A binder at this site had to cover a strip of leucine, valine, methionine and tyrosine side chains while accommodating the lysines, arginines and glutamate around it. The surface, mostly helical, belonged to a four helix bundle protein from the Patescibacteria group, and the sequence used may be a single domain of it.

Target sequence: MENNILKVKIHEFIKLTYQYSNQFPKNELYALTSQLRRAAVSVMLNFLEGYARIKENVKLNFWEISYGSARECKYIIYLAKELKYFSEDEYLRLTNLIDEISAMLWVSMTKIKNRKL

Starting minibinder, 70 residues: SNAERVLAIVGRIAAYLRDDTGVNGRPSVKRARRNVERALQKIRDAEVPTVDQLLEAIFAAEDLFVAVKR

All structures and effects on binding described here were predicted by a model, and none was measured at the bench.

The starting binder met the target with its first and third helices. Each mutant was compared with the parent sequence, meaning the best design up to that point, and its changes were kept only if it improved on that parent.

Changing arginine 12 to methionine gave a mutant that scored far below the parent sequence. From the first helix, Arg12 had formed a salt bridge with the target's Glu49, despite lying near the positive target residue Arg53. The model could not place the mutant reliably, so its contacts were unknown. Removing a polar partner for Glu49 was a plausible cause.

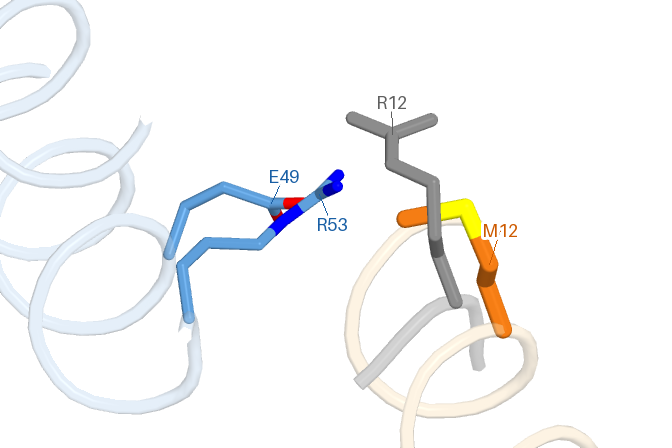
Arginine 12 to methionine beside the target's Glu49 and Arg53, with the old side chain in gray, the new one in orange and target residues in blue. Throughout, dashed lines are the polar contacts of just the one model drawn; the text follows the consensus of the predictions, so the two can differ.

Arginine 5 to histidine, together with valine 51 to tyrosine, was strongly disfavored by the calculation. Arg5, on the first helix, had hydrogen bonded to the target's Ser42 and to the backbone of its Arg38, while Val51, on the third, had rested against the target's Tyr18. No dependable complex emerged. Either the shorter reach of histidine or the bulk of tyrosine could have been responsible.

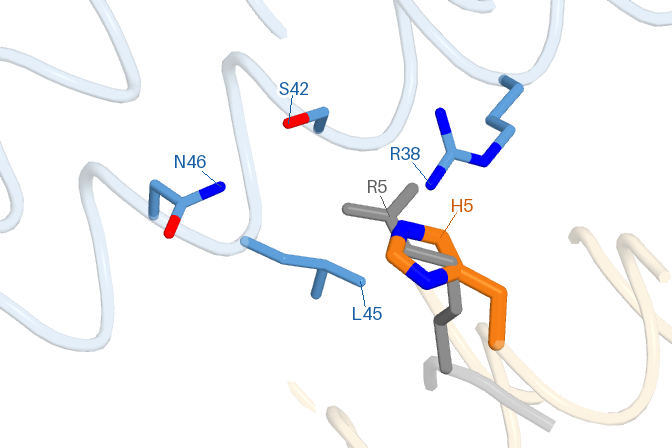
Arginine 5 to histidine, with the target's Arg38, Ser42, Leu45 and Asn46.

The mutant combining valine 6 to leucine with lysine 69 to leucine came out far behind in the prediction. Val6 had sat against the target's Leu45, whereas Lys69, at the end of the third helix, had only grazed the target's Ile54. Leucine may have been too large at position 6, but the binding arrangement was uncertain and the two changes could not be separated.

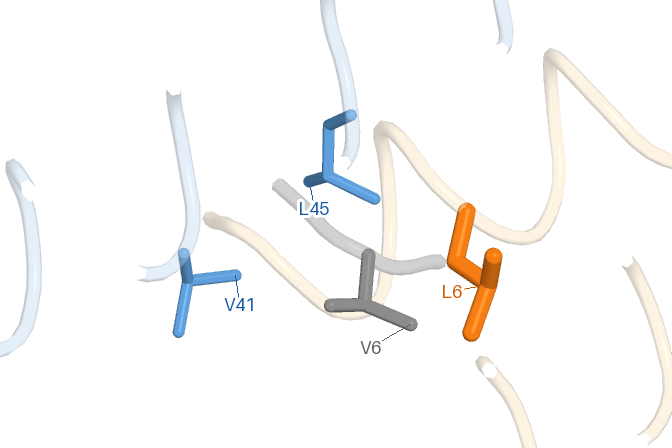
Valine 6 to leucine, with the target's Val41 and Leu45.

With arginine 5 to lysine and glutamate 62 to valine, the design was expected to be a much weaker binder. Glu62, on the third helix, had formed a salt bridge with the target's Lys7, which valine cannot do. Lysine preserved the charge at position 5 but lacked arginine's branched array of hydrogen bond donors. The model settled on no clear placement, and either change might have mattered.

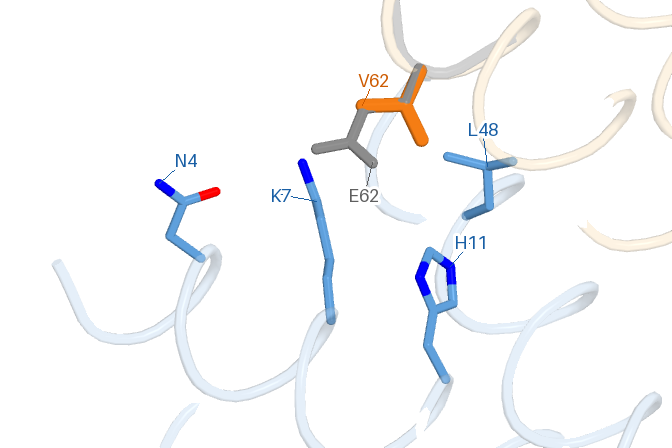
Glutamate 62 to valine, laid onto the earlier design's pose, with the target's Asn4, Lys7, His11 and Leu48.

Arginine 5 to phenylalanine, made alone, scored far below the parent sequence. A phenyl ring offered no replacement for the hydrogen bonds to the target's Ser42 and Arg38 backbone, and the mutant's position on the target was unresolved. All three mutants lacking Arg5 had fared badly, suggesting that arginine suited this polar spot, although only this one isolated the position.

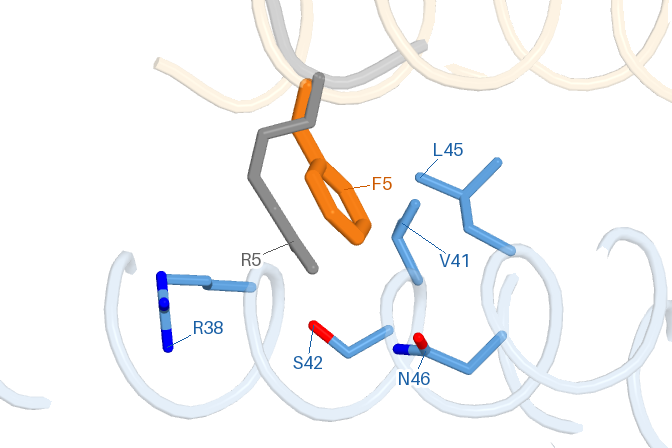
Arginine 5 to phenylalanine, laid onto the earlier design's pose, with the target's Arg38, Val41, Ser42, Leu45 and Asn46.

Phenylalanine 65 to isoleucine came out far ahead in the prediction. Phe65, late in the third helix, had lain against the target's Tyr51 and Ala52. Isoleucine kept those contacts and also reached the target's Leu48. Nearby, the binder's Glu62 now met Leu48 as well, and its Lys69 hydrogen bonded to the backbone of Tyr51, though close to the like charge of the target's Lys59. The smaller, branched side chain probably let this end of the helix seat more snugly. This mutant became the parent sequence.

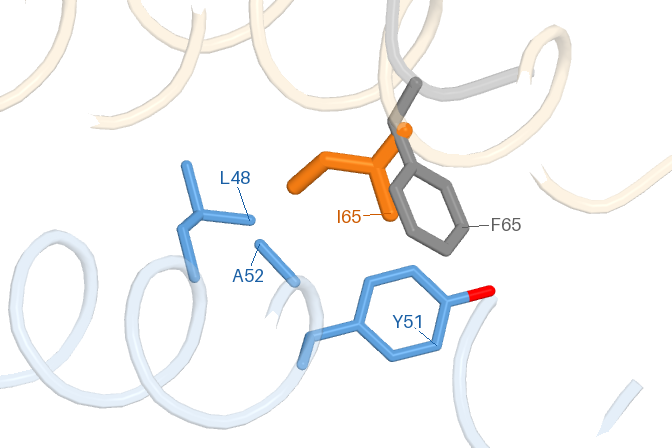
Phenylalanine 65 to isoleucine, with the target's Leu48, Tyr51 and Ala52.

Aspartate 52 to proline was disfavored by the calculation. Asp52, early in the third helix, had made a salt bridge with the target's Lys15, and proline made no consistent contact in its place. The binder's Tyr16 gained a hydrogen bond to the backbone of target Ile54, while its Ile9 lost touch with target Glu49. The missing charge pair was the simplest explanation, though proline may also have strained the helix.

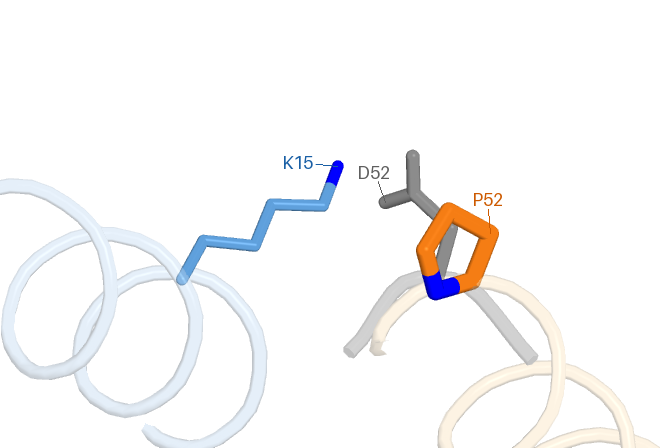
Aspartate 52 to proline, with the target's Lys15.

Changing valine 6 to serine produced what was expected to be a much weaker binder. Where valine had pressed on the target's Leu45, serine only brushed that residue and the neighboring Val41. The same shifts at the binder's Tyr16 and Ile9 appeared as in the preceding mutant. A small polar side chain presumably left this nonpolar patch poorly covered.

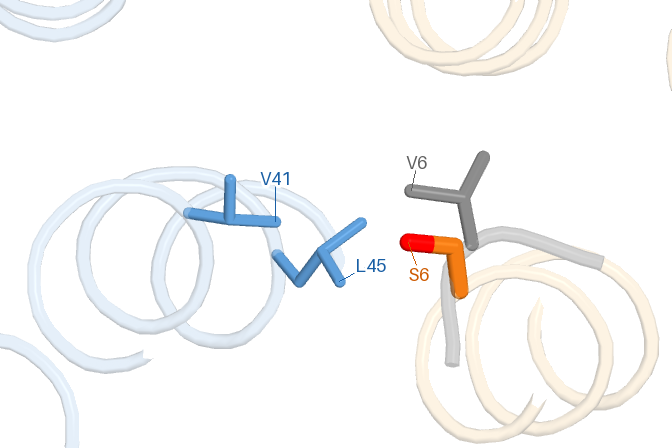
Valine 6 to serine, with the target's Val41 and Leu45.

Leucine 55 to phenylalanine scored about level with the parent sequence. Both side chains reached from the third helix to the target's His11, Ile14 and Lys15. The Tyr16 and Ile9 shifts recurred, and the binder's Phe59 picked up contact with His11, for no net benefit. The position seemed to tolerate a larger hydrophobic group, and Leu55 was retained.

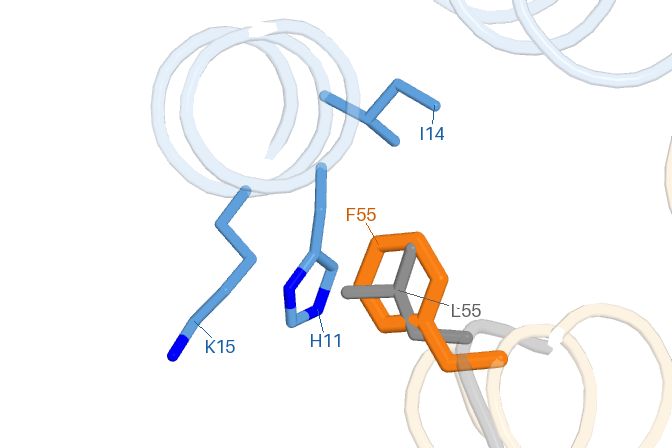
Leucine 55 to phenylalanine, with the target's His11, Ile14 and Lys15.

Tyrosine 16 to arginine, paired with isoleucine 65 to glutamate, fell far behind in the prediction. Tyr16 had leaned from the first helix onto the target's loop residue Arg53, and Ile65 had covered the target's Leu48, Tyr51 and Ala52. No trustworthy geometry was obtained for the mutant. A positive charge beside Arg53 and a carboxylate on a nonpolar patch were both plausible liabilities, but neither was tested alone.

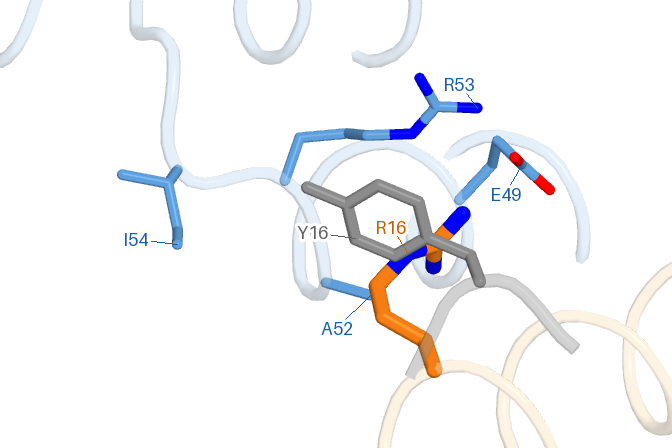
Tyrosine 16 to arginine, with the target's Glu49, Ala52, Arg53 and Ile54.

Valine 6 to alanine scored below the parent sequence. Alanine scarcely reached the target's Leu45, and contacts gained by the binder's Arg12, Tyr16 and Phe59 did not make up the difference. The penalty was milder than with serine, suggesting that both nonpolar character and sufficient size counted here.

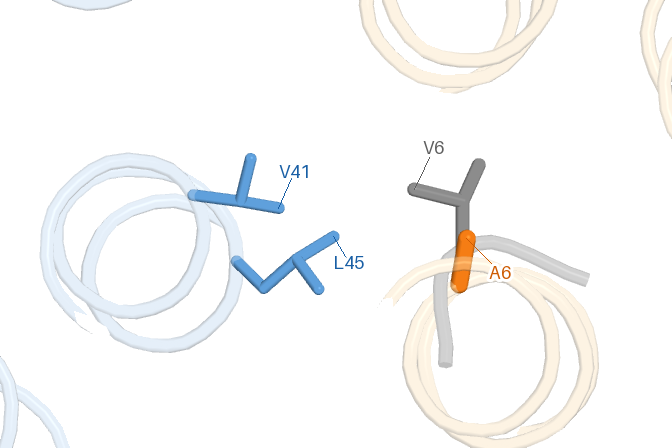
Valine 6 to alanine, with the target's Val41 and Leu45.

Arginine 12 to histidine left the prediction essentially unchanged. A hydrogen bond to the target's Glu49 replaced the salt bridge, and the close approach of like charges at the target's Arg53 disappeared. Set beside the methionine result, obtained on an earlier parent, this suggested that a polar partner for Glu49 mattered more than a full charge. Arg12 stayed in the parent sequence.

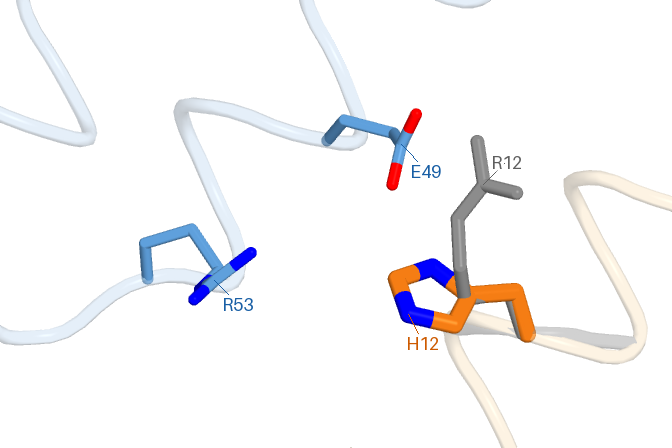
Arginine 12 to histidine, with the target's Glu49 and Arg53.

Leucine 55 to asparagine was heavily disfavored by the calculation. Asparagine made only glancing contact with the target's His11, Ile14 and Lys15, all of which leucine had engaged. Since phenylalanine had been tolerated, the position appeared to need hydrophobic bulk more than one exact shape.

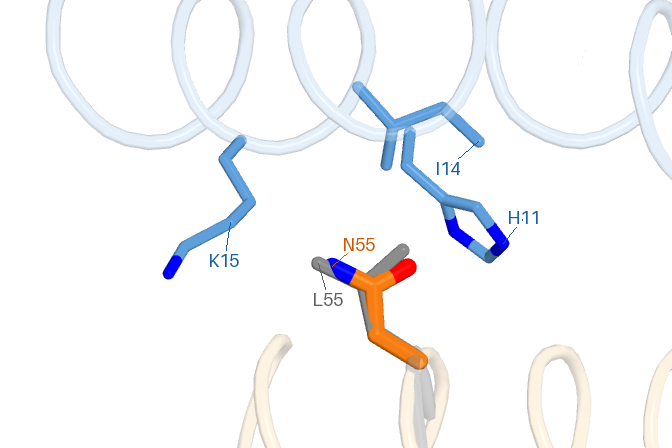
Leucine 55 to asparagine, with the target's His11, Ile14 and Lys15.

A mutant carrying asparagine 2 to aspartate and lysine 69 to valine scored far below the parent sequence. Asn2 had hydrogen bonded to the target's Tyr18 and Arg37 backbone while touching its Val41. Lys69 had lain along the target's Tyr51 and bonded to its backbone. Neither new side chain would normally donate a hydrogen bond, which may have loosened either end of the interface, but the modelled complex was too uncertain to tell.

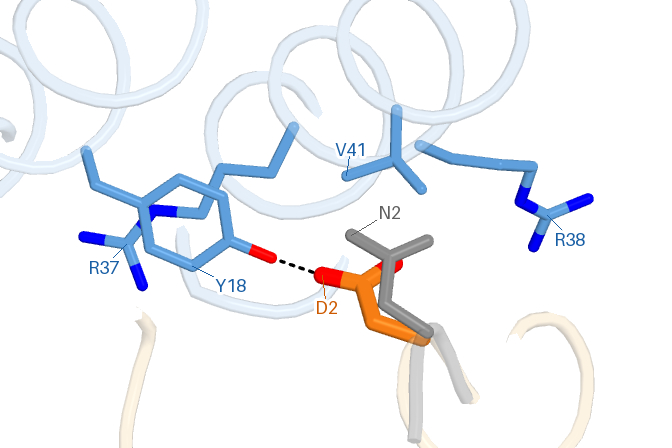
Asparagine 2 to aspartate, with the target's Tyr18, Arg37, Arg38 and Val41.

Isoleucine 9 to alanine was favored by the calculation. From the middle of the first helix, alanine still touched the target's Leu45 and Glu49, as isoleucine had. The binder's Arg12 was no longer close to the target's Arg53, but its Arg5 lost the hydrogen bond to target Ser42. These contacts did not clearly explain the gain, although reduced crowding was a possibility. Ala9 joined Ile65 in the parent sequence.

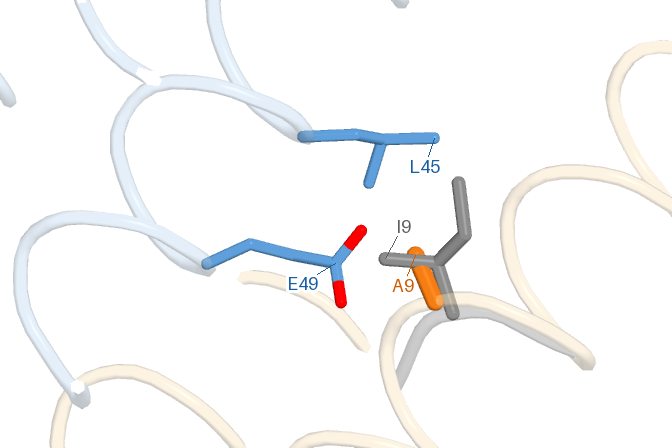
Isoleucine 9 to alanine, with the target's Leu45 and Glu49.

Phenylalanine 59 to serine, with glutamate 62 to phenylalanine, gave a design expected to be a stronger binder. In the parent, Phe59 had rested on the target's His11, and Glu62 on its Lys7 and Leu48. Ser59 now hydrogen bonded to Lys7, while Phe62 spread across the target's Asn3, Asn4, Lys7, Leu48 and Tyr51. The binder's Lys69 also gained contact with Tyr51. In effect, the aromatic ring had moved one turn along the third helix, where it apparently found more surface to cover, though neither change could be credited alone. Both were kept.

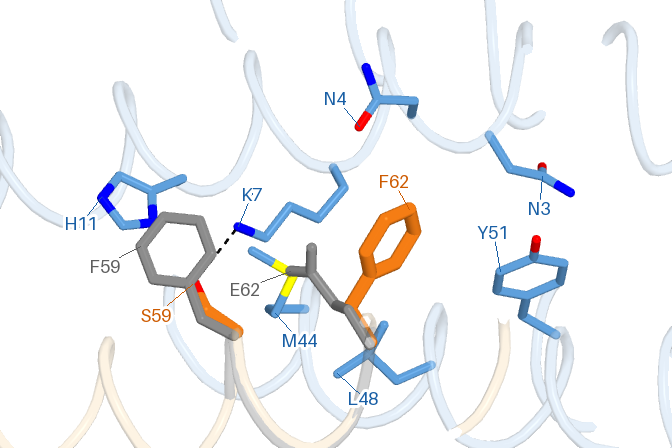
Glutamate 62 to phenylalanine and phenylalanine 59 to serine, with the target's Asn3, Asn4, Lys7, His11, Met44, Leu48 and Tyr51.

That mutant was the best of the series, differing from the start by Ala9, Ser59, Phe62 and Ile65. It scored far above the starting design, and its interface was predicted with confidence.

Final sequence: SNAERVLAAVGRIAAYLRDDTGVNGRPSVKRARRNVERALQKIRDAEVPTVDQLLEAISAAFDLIVAVKR

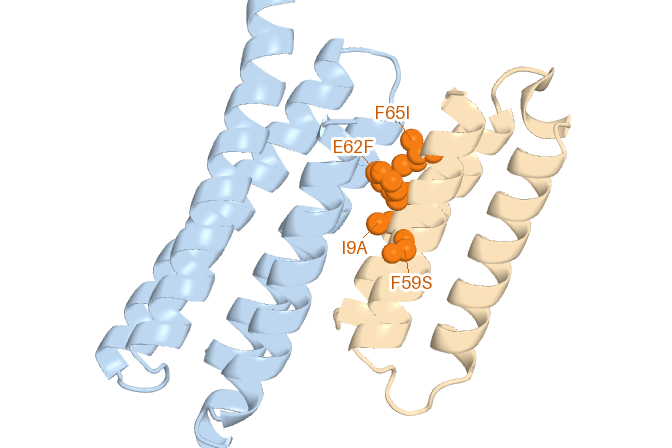
The whole final complex, with the target in pale blue, the binder in pale orange and the side chains that differ from the start as orange spheres.

Overall, the predictions favored well-fitted nonpolar side chains along the target's Met44, Leu45, Leu48, Tyr51 and Ala52. On the binder, that meant valine at 6, a small alanine at 9 and isoleucine in preference to phenylalanine at 65, with phenylalanine at 62 accompanied by serine at 59. Position 55 called for a large hydrophobic residue, leucine or phenylalanine, against the target's Ile14. The binder's Ile13, Tyr16, Val51 and Ile58 also lined the interface, but none was varied alone.

Around that core, the predictions favored keeping polar partners: arginine at binder position 5 beside the target's Arg38, and arginine or histidine at 12 facing its Glu49. The binder's Asp52 was worth keeping opposite target Lys15, as were its Asn2 and Lys69, judged as a pair. The calculations argued against small or polar residues at 6 and 55, against the nonpolar replacements tried at 5 and 12, and against proline at 52.